The starting design is a 76-residue helical minibinder that lays its second and third helices against the strands and adjoining loops of its target, an mRNA interferase.

Target sequence: MTMIVKRGDIFYADLSPVVGSEQGGIRPVVIIQNDIGNKYSPTVIVAAITSQINKAKLPTHVEISSIDYGLNKDSVVLLEQIRTLDKKRLKEKIGRMKDEDMALVDEALLISVGLHHR

Starting binder sequence: MSLKEIKDTIAFLGVKPLSDKLISYMIKDLFVYRDELEEKYEKGMDKKEYEFKRDMINDMIKMLFEEKERIERARQ

A model of the two together, with the target as the first chain:
Amino acid sequence: MTMIVKRGDIFYADLSPVVGSEQGGIRPVVIIQNDIGNKYSPTVIVAAITSQINKAKLPTHVEISSIDYGLNKDSVVLLEQIRTLDKKRLKEKIGRMKDEDMALVDEALLISVGLHHR
Amino acid sequence: MSLKEIKDTIAFLGVKPLSDKLISYMIKDLFVYRDELEEKYEKGMDKKEYEFKRDMINDMIKMLFEEKERIERARQ
């Protein structure tokens, strides 16, 4: 295994097959799995990133800037679209989430899984 | 690059050598075309037309990533 995966990394990943409103094809994702799992598990947990910023906003959405991450367009991390993927689905590392954006991702994740107690 | 040019280039995978740089440019352009297609669907494009074009673009992206991996393996 030559690929190193850390929490907060952004990768292109193959999300197909999908159904309905799910995001499919090779798309950017952010790694949200803890780094022990990232090191030892054959799978990772990710959240989808989309450039479709015209969607109705949810408290599980985190907006991120294209300039910060080398993306084609300003994008949204979708913490309601969490998936477990085999590491083989990861294609190429694009970058790494800034700490301030990752803090927002952390908060959105808690909301998404029903664990927010603020 | 236009979708036609990218499609024509993909048709010759395995026949002509392609650089990593050209493949990366084609992938980036396909991401833009996919974004544009998604916007058109949100604005009322026919569902079957959308799905056909989406699947075609996603297939091209996948083929280009596979070719990029093949080239990288050959260098190692």

All complexes here are modeled, and the binding outcomes drawn from them are predictions, not measurements.

On binder helix 2, F31 rests on target Y12, while R34 hydrogen bonds to the backbone of target I26 and lies against target R27 despite their like charges. Binder D35 hydrogen bonds to target S51, E38 engages target R27 and Q52, and E39 pairs with target K73. On helix 3, I61 covers target I26, and F65 sits among target Y12, I26 and K91. Binder K62, K68 and E69 form salt bridges with target D14, E92 and K91, respectively.

The first variant, F31Y/E38R/E42K, is expected to be a much weaker binder than the starting design. It has no reliable modeled placement, so only the old contacts offer clues. Tyrosine adds a hydroxyl to the ring on target Y12, and the other replacements turn acids into bases. Arginine at binder position 38 is a plausible culprit, since it would swap a salt bridge to target R27 for repulsion.

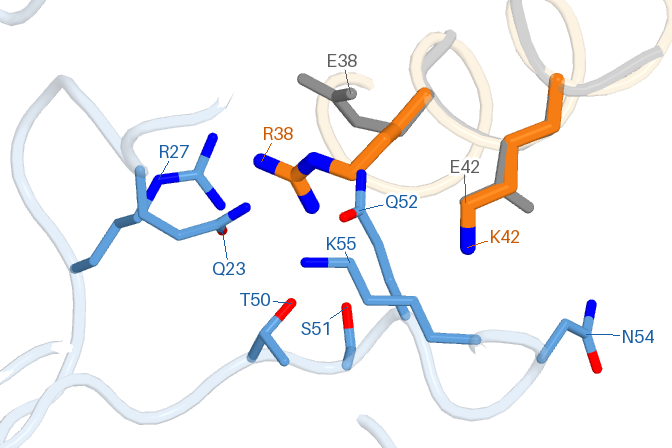
E38R and E42K overlaid on the earlier pose, with old side chains gray, new ones orange, and target residues including R27, Q52 and K55 blue. Only one of the repeated predictions is pictured each time, with dashes for its possible hydrogen bonds; a bond that most other predictions lack is treated as absent in the text.

F31L/F65L is predicted to weaken binding sharply. Both binder phenylalanines lean on target Y12, and F65 also reaches target I26 and K91. Leucine remains hydrophobic but lacks their broad, flat face and may cover this patch poorly. The modeled complex is too uncertain to show which replacement matters.

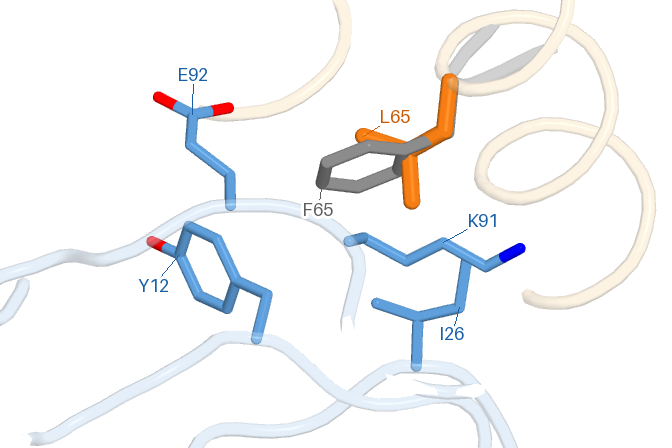
F65L overlaid on the earlier pose, beside target Y12, I26, K91 and E92.

F31I/F65D scores far below the starting design, and no dependable pose emerges. Isoleucine keeps a nonpolar group near target Y12, whereas aspartate puts a short, charged side chain where F65 covered target Y12 and I26. Burying a carboxylate there would probably be costly, even with target K91 nearby.

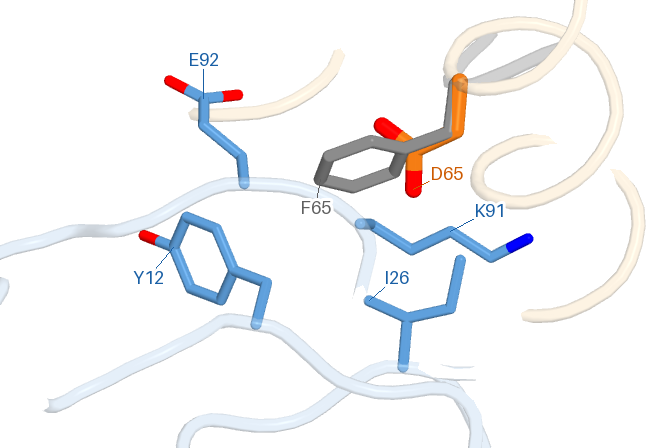
F65D overlaid on the earlier pose, among target Y12, I26, K91 and E92.

K28R/D29N/F31I is expected to help, and it becomes the working design. Where K28 only grazed target N72, R28 lies against it and forms a hydrogen bond, while N29 brushes the same residue. Binder I31 keeps the contact with target Y12 and adds target P28. Nearby, binder I27 meets target Y12, V32 meets target K73, and D35 gains a salt bridge to target R27. The binder loses the K62 and E69 salt bridges and the packing of R34 against target R27. A closer fit along helix 2 seems to outweigh those losses, though no single replacement can be credited.

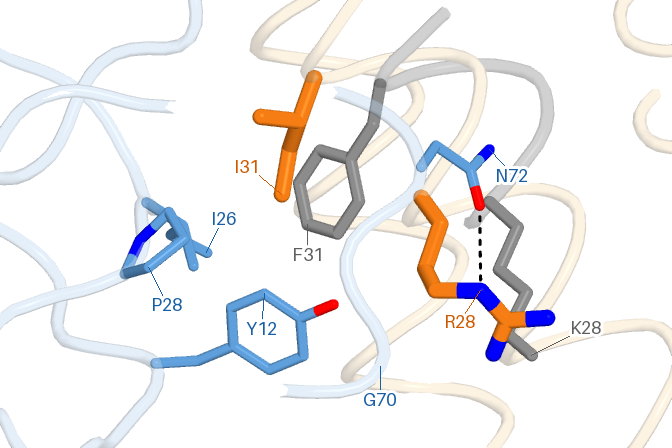
F31I and K28R with target Y12, I26, P28, G70 and N72.

For I31F/R34K/E36D, the predicted effect is strongly negative, and the binder cannot be placed with confidence. Phenylalanine takes away the branched side chain fitted to target Y12 and P28. Lysine keeps the charge of R34 but may not reproduce its hydrogen bond to the backbone of target I26. Binder E36 only skimmed target K73, so it had less to lose.

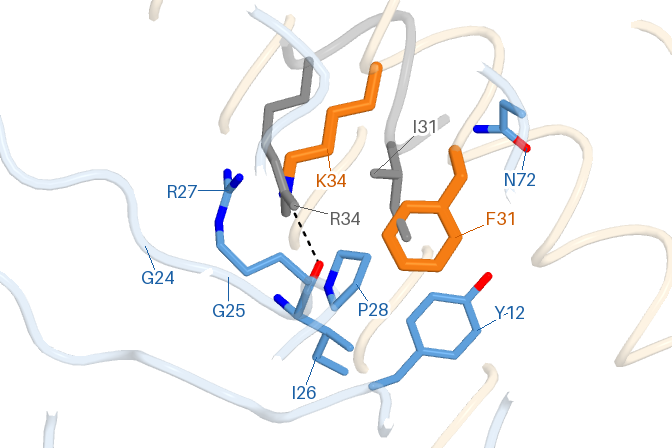
R34K and I31F near target Y12, I26, R27 and P28.

R28S/E38H/K68V scores below the working design. Binder S28 still touches target N72 but loses the hydrogen bond, and V68 cannot sustain the salt bridge to target E92. H38 keeps a hydrogen bond to target Q52 and also rests against it. The lost polar links are the likelier cost, apparently not repaid by new contacts such as a hydrogen bond from binder E42 to target Q52.

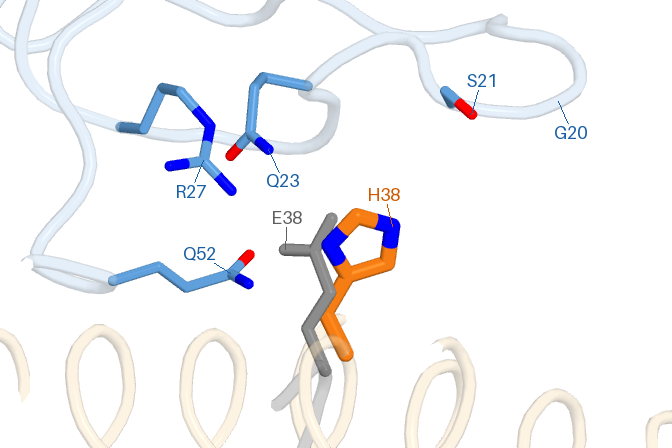
E38H beside target Q23, R27 and Q52.

I31S/E42H is expected to hurt considerably. Serine is small and polar, and it leaves target Y12 while scarcely reaching target P28. Binder E42 forms a salt bridge with target K55 in the working design, but histidine finds no lasting partner. Giving up both hydrophobic cover and a charge pair along helix 2 could account for the drop.

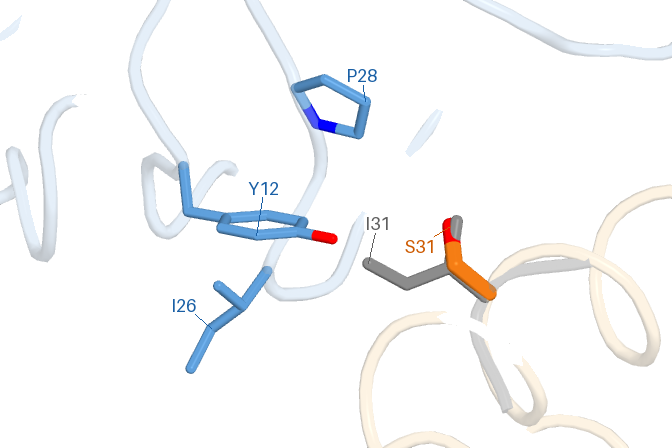
I31S with target Y12, I26 and P28.

With R28H/R34K, the design is expected to be a far weaker binder, and its position on the target is unresolved. Each arginine made a hydrogen bond, R28 to target N72 and R34 to the backbone of target I26. Histidine has less reach, and lysine lacks arginine's flat array of hydrogen-bond donors, so either link could be at risk.

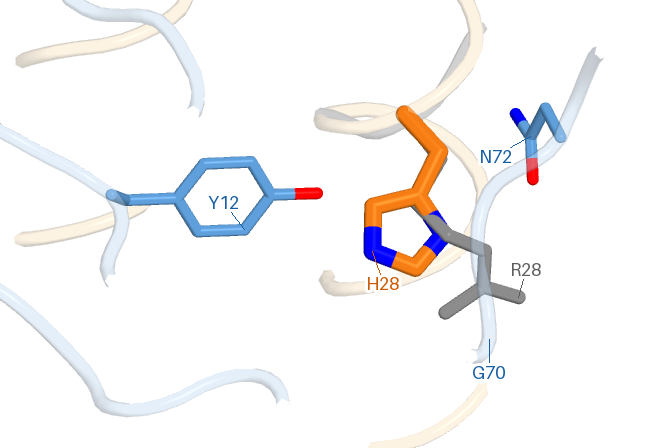
R28H near target Y12, G70 and N72.

R34W/I61R is predicted to weaken binding greatly and yields no trustworthy pose. Both replacements bear on target I26, whose backbone bonds to binder R34 and whose nonpolar surface meets binder I61. A bulky indole in the polar role and a charged arginine in the hydrophobic one are probably both poor matches.

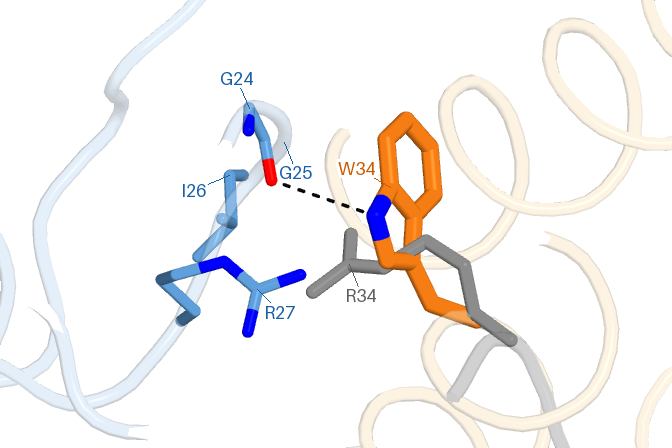
R34W alongside target G24, G25, I26 and R27.

The predicted effect of R28T/D35Q is negative. In the working design, D35 pairs with target R27 and hydrogen bonds to target T50 and S51, including the S51 backbone. The longer, neutral glutamine merely brushes target S51 and K73, and T28 hardly reaches target N72. The binder shifts, losing its packing from I27 to target Y12, I31 to target P28 and V32 to target K73. This suggests that the aspartate's network helps hold helix 2 in register.

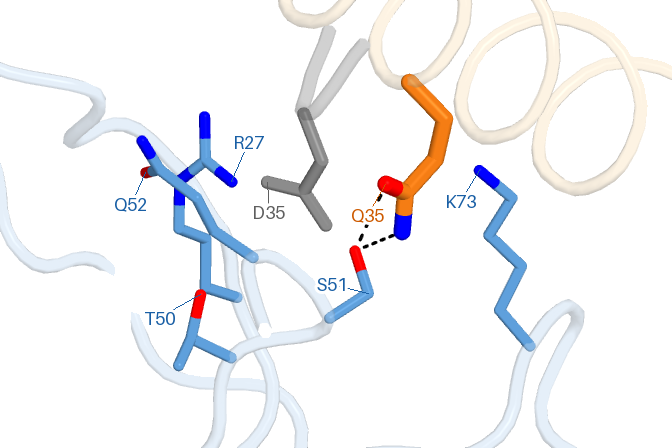
D35Q among target R27, T50, S51, Q52 and K73.

I27W/N58Y/K62I scores far below the working design. Binder I27 rested on target Y12, while N58 and K62 made only glancing contact with target G25 and I26, respectively. The larger aromatic rings may crowd the interface, but without a credible pose the contacts do not settle the cause.

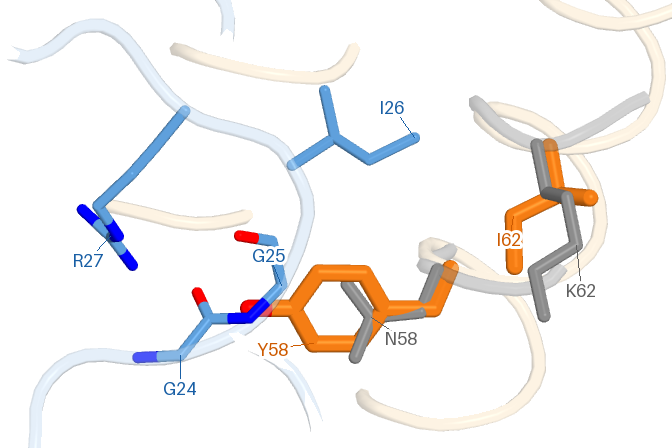
N58Y and K62I overlaid on the earlier pose, by target G24, G25, I26 and R27.

R34Y/D35K is expected to hurt badly, and the binder finds no well-defined position. Lysine puts a positive charge where D35 paired with target R27, and it cannot accept hydrogen bonds from target T50 and S51. Tyrosine, meanwhile, removes the arginine that held the backbone of target I26. Either change could plausibly unseat the helix.

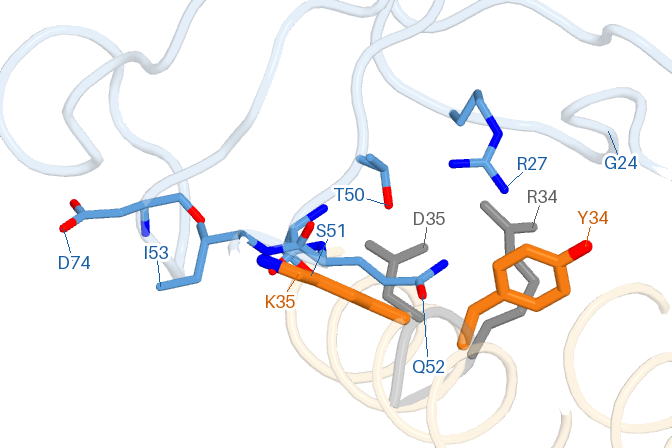
D35K and R34Y overlaid on the earlier pose, near target G24, R27, T50 and S51.

D35F/E39N/I61A is expected to be a much weaker binder, with no convincing modeled arrangement. Phenylalanine offers neither charge nor hydrogen bonding to the site formed by target R27, T50 and S51, and alanine removes most of the side chain covering target I26. Binder E39 only grazed target Q52 and N54, so its replacement probably matters less.

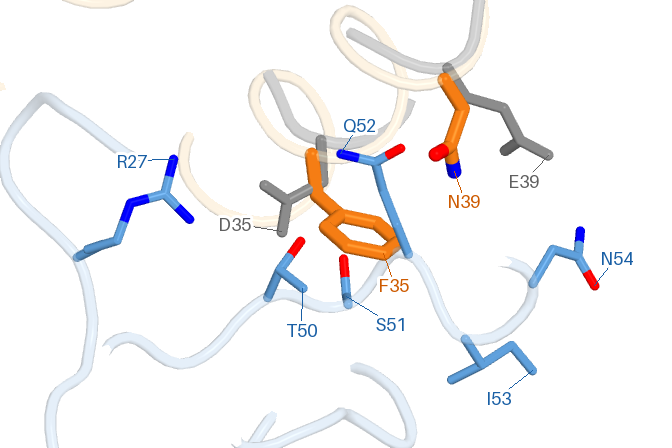
D35F and E39N overlaid on the earlier pose, with target R27, T50, S51, Q52 and N54.

R28S/I31F/K40E is predicted to weaken binding substantially. Here S28 preserves the hydrogen bond to target N72, and binder position 40 has no stable target contact before or after. The clearest change is at F31, which leaves target Y12 and lies against target R27, P28, T50 and S51. Binder E38 also loses its hydrogen bond to target Q52. Although the starting design accommodates phenylalanine, in this setting the ring may intrude on the polar site used by binder D35.

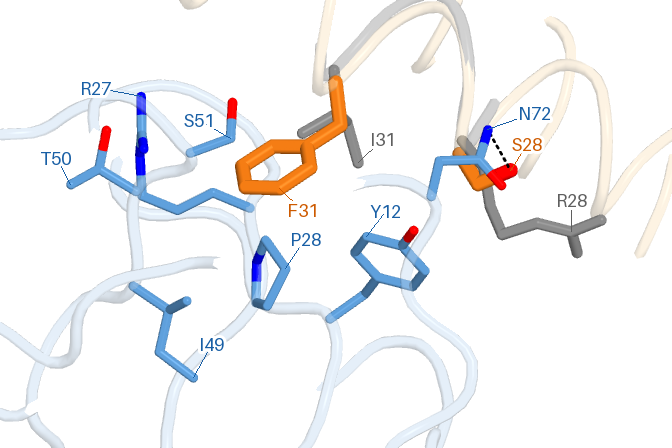
I31F and R28S with target Y12, R27, P28, T50, S51 and N72.

R28Q/E36D is predicted to strengthen binding, and both replacements carry forward. Binder Q28 hydrogen bonds to target Y12 and the backbones of target G70 and N72, while nestling against target L71 and N72. Its amide can both donate and accept hydrogen bonds, which may suit this loop better than arginine does. The shorter D36 turns a faint contact with target K73 into a salt bridge, and binder N29 gains a hydrogen bond to target N72. Both replacements engage the same target loop, and their contributions cannot be separated.

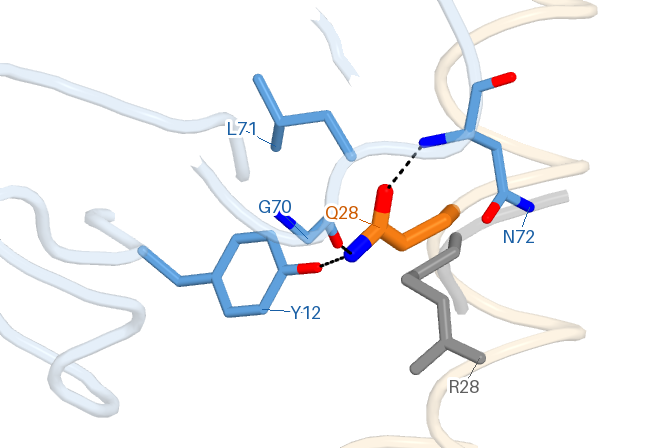
R28Q beside target Y12, G70, L71 and N72.

V15T/L37A scores above the working design and takes its place. Binder position 15 lies in a loop and position 37 in helix 2, and neither holds a steady contact with the target before or after. Binder N29 actually loses its hydrogen bond to target N72, so the contacts do not explain the gain. An effect on the binder's own conformation is possible.

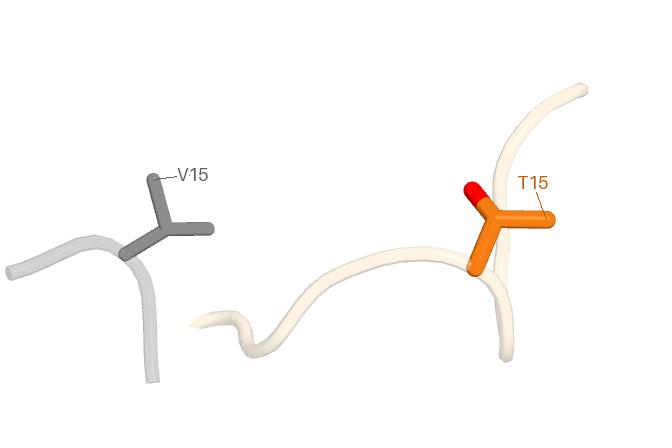
V15T with the old binder overlaid on the new pose, and no target residue close enough to draw.

R34M/I61M has a large negative predicted effect and is not kept. M61 still covers target I26, but M34 loses the hydrogen bond to that residue's backbone and only skims target R27. Binder D36 also loses its salt bridge to target K73, although E38 gains one to target R27. Removing the positive charge next to target R27 might look attractive, yet the arginine's backbone bond appears to be worth more than the repulsion costs.

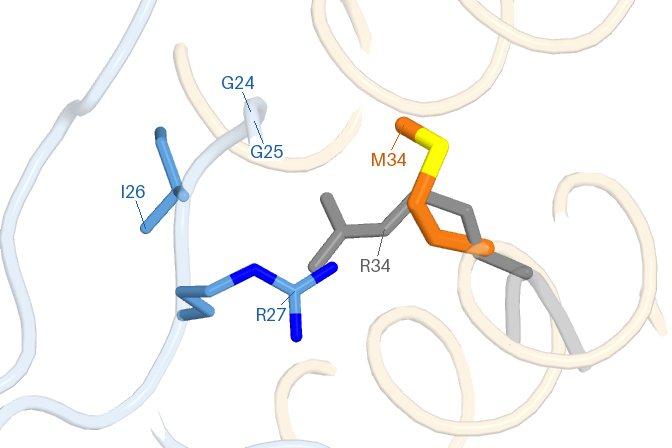
R34M next to target G24, G25, I26 and R27.

The best design overall carries V15T/K28Q/D29N/F31I/E36D/L37A and is expected to be a much stronger binder than the starting design.

Final binder sequence: MSLKEIKDTIAFLGTKPLSDKLISYMIQNLIVYRDDAEEKYEKGMDKKEYEFKRDMINDMIKMLFEEKERIERARQ

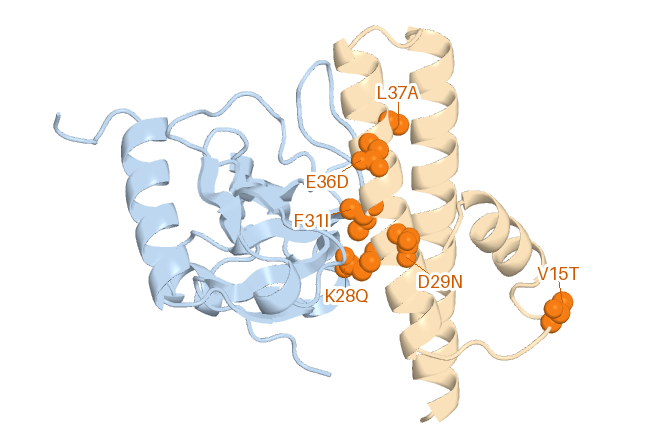
The whole final complex, with the target pale blue, the binder pale orange, and side chains that differ from the start as orange spheres.

The predictions favor a binder that covers target Y12, I26 and P28 with hydrophobic side chains: isoleucines at binder positions 27, 31 and 61, and phenylalanine at 65. Beside that patch, they favor binder R34 for the backbone of target I26, and the short, acidic D35 for target R27, T50 and S51. Every variant that alters R34, D35, I61 or F65 scores lower, although each also carries other replacements.

The target loop from L71 to K73 is best served in these models by glutamine at binder position 28, valine at 32 and aspartate at 36. Around the edge, binder E38 hydrogen bonds to target Q23, E39 rests on target Q52, and E42 and K68 complement the charges of target K55 and E92. The predictions argue against small polar or charged residues on the hydrophobic patch, a return to an aromatic ring at binder position 31, positive charges at 35 or 38 near target R27, and treating lysine as a stand-in for arginine at 34.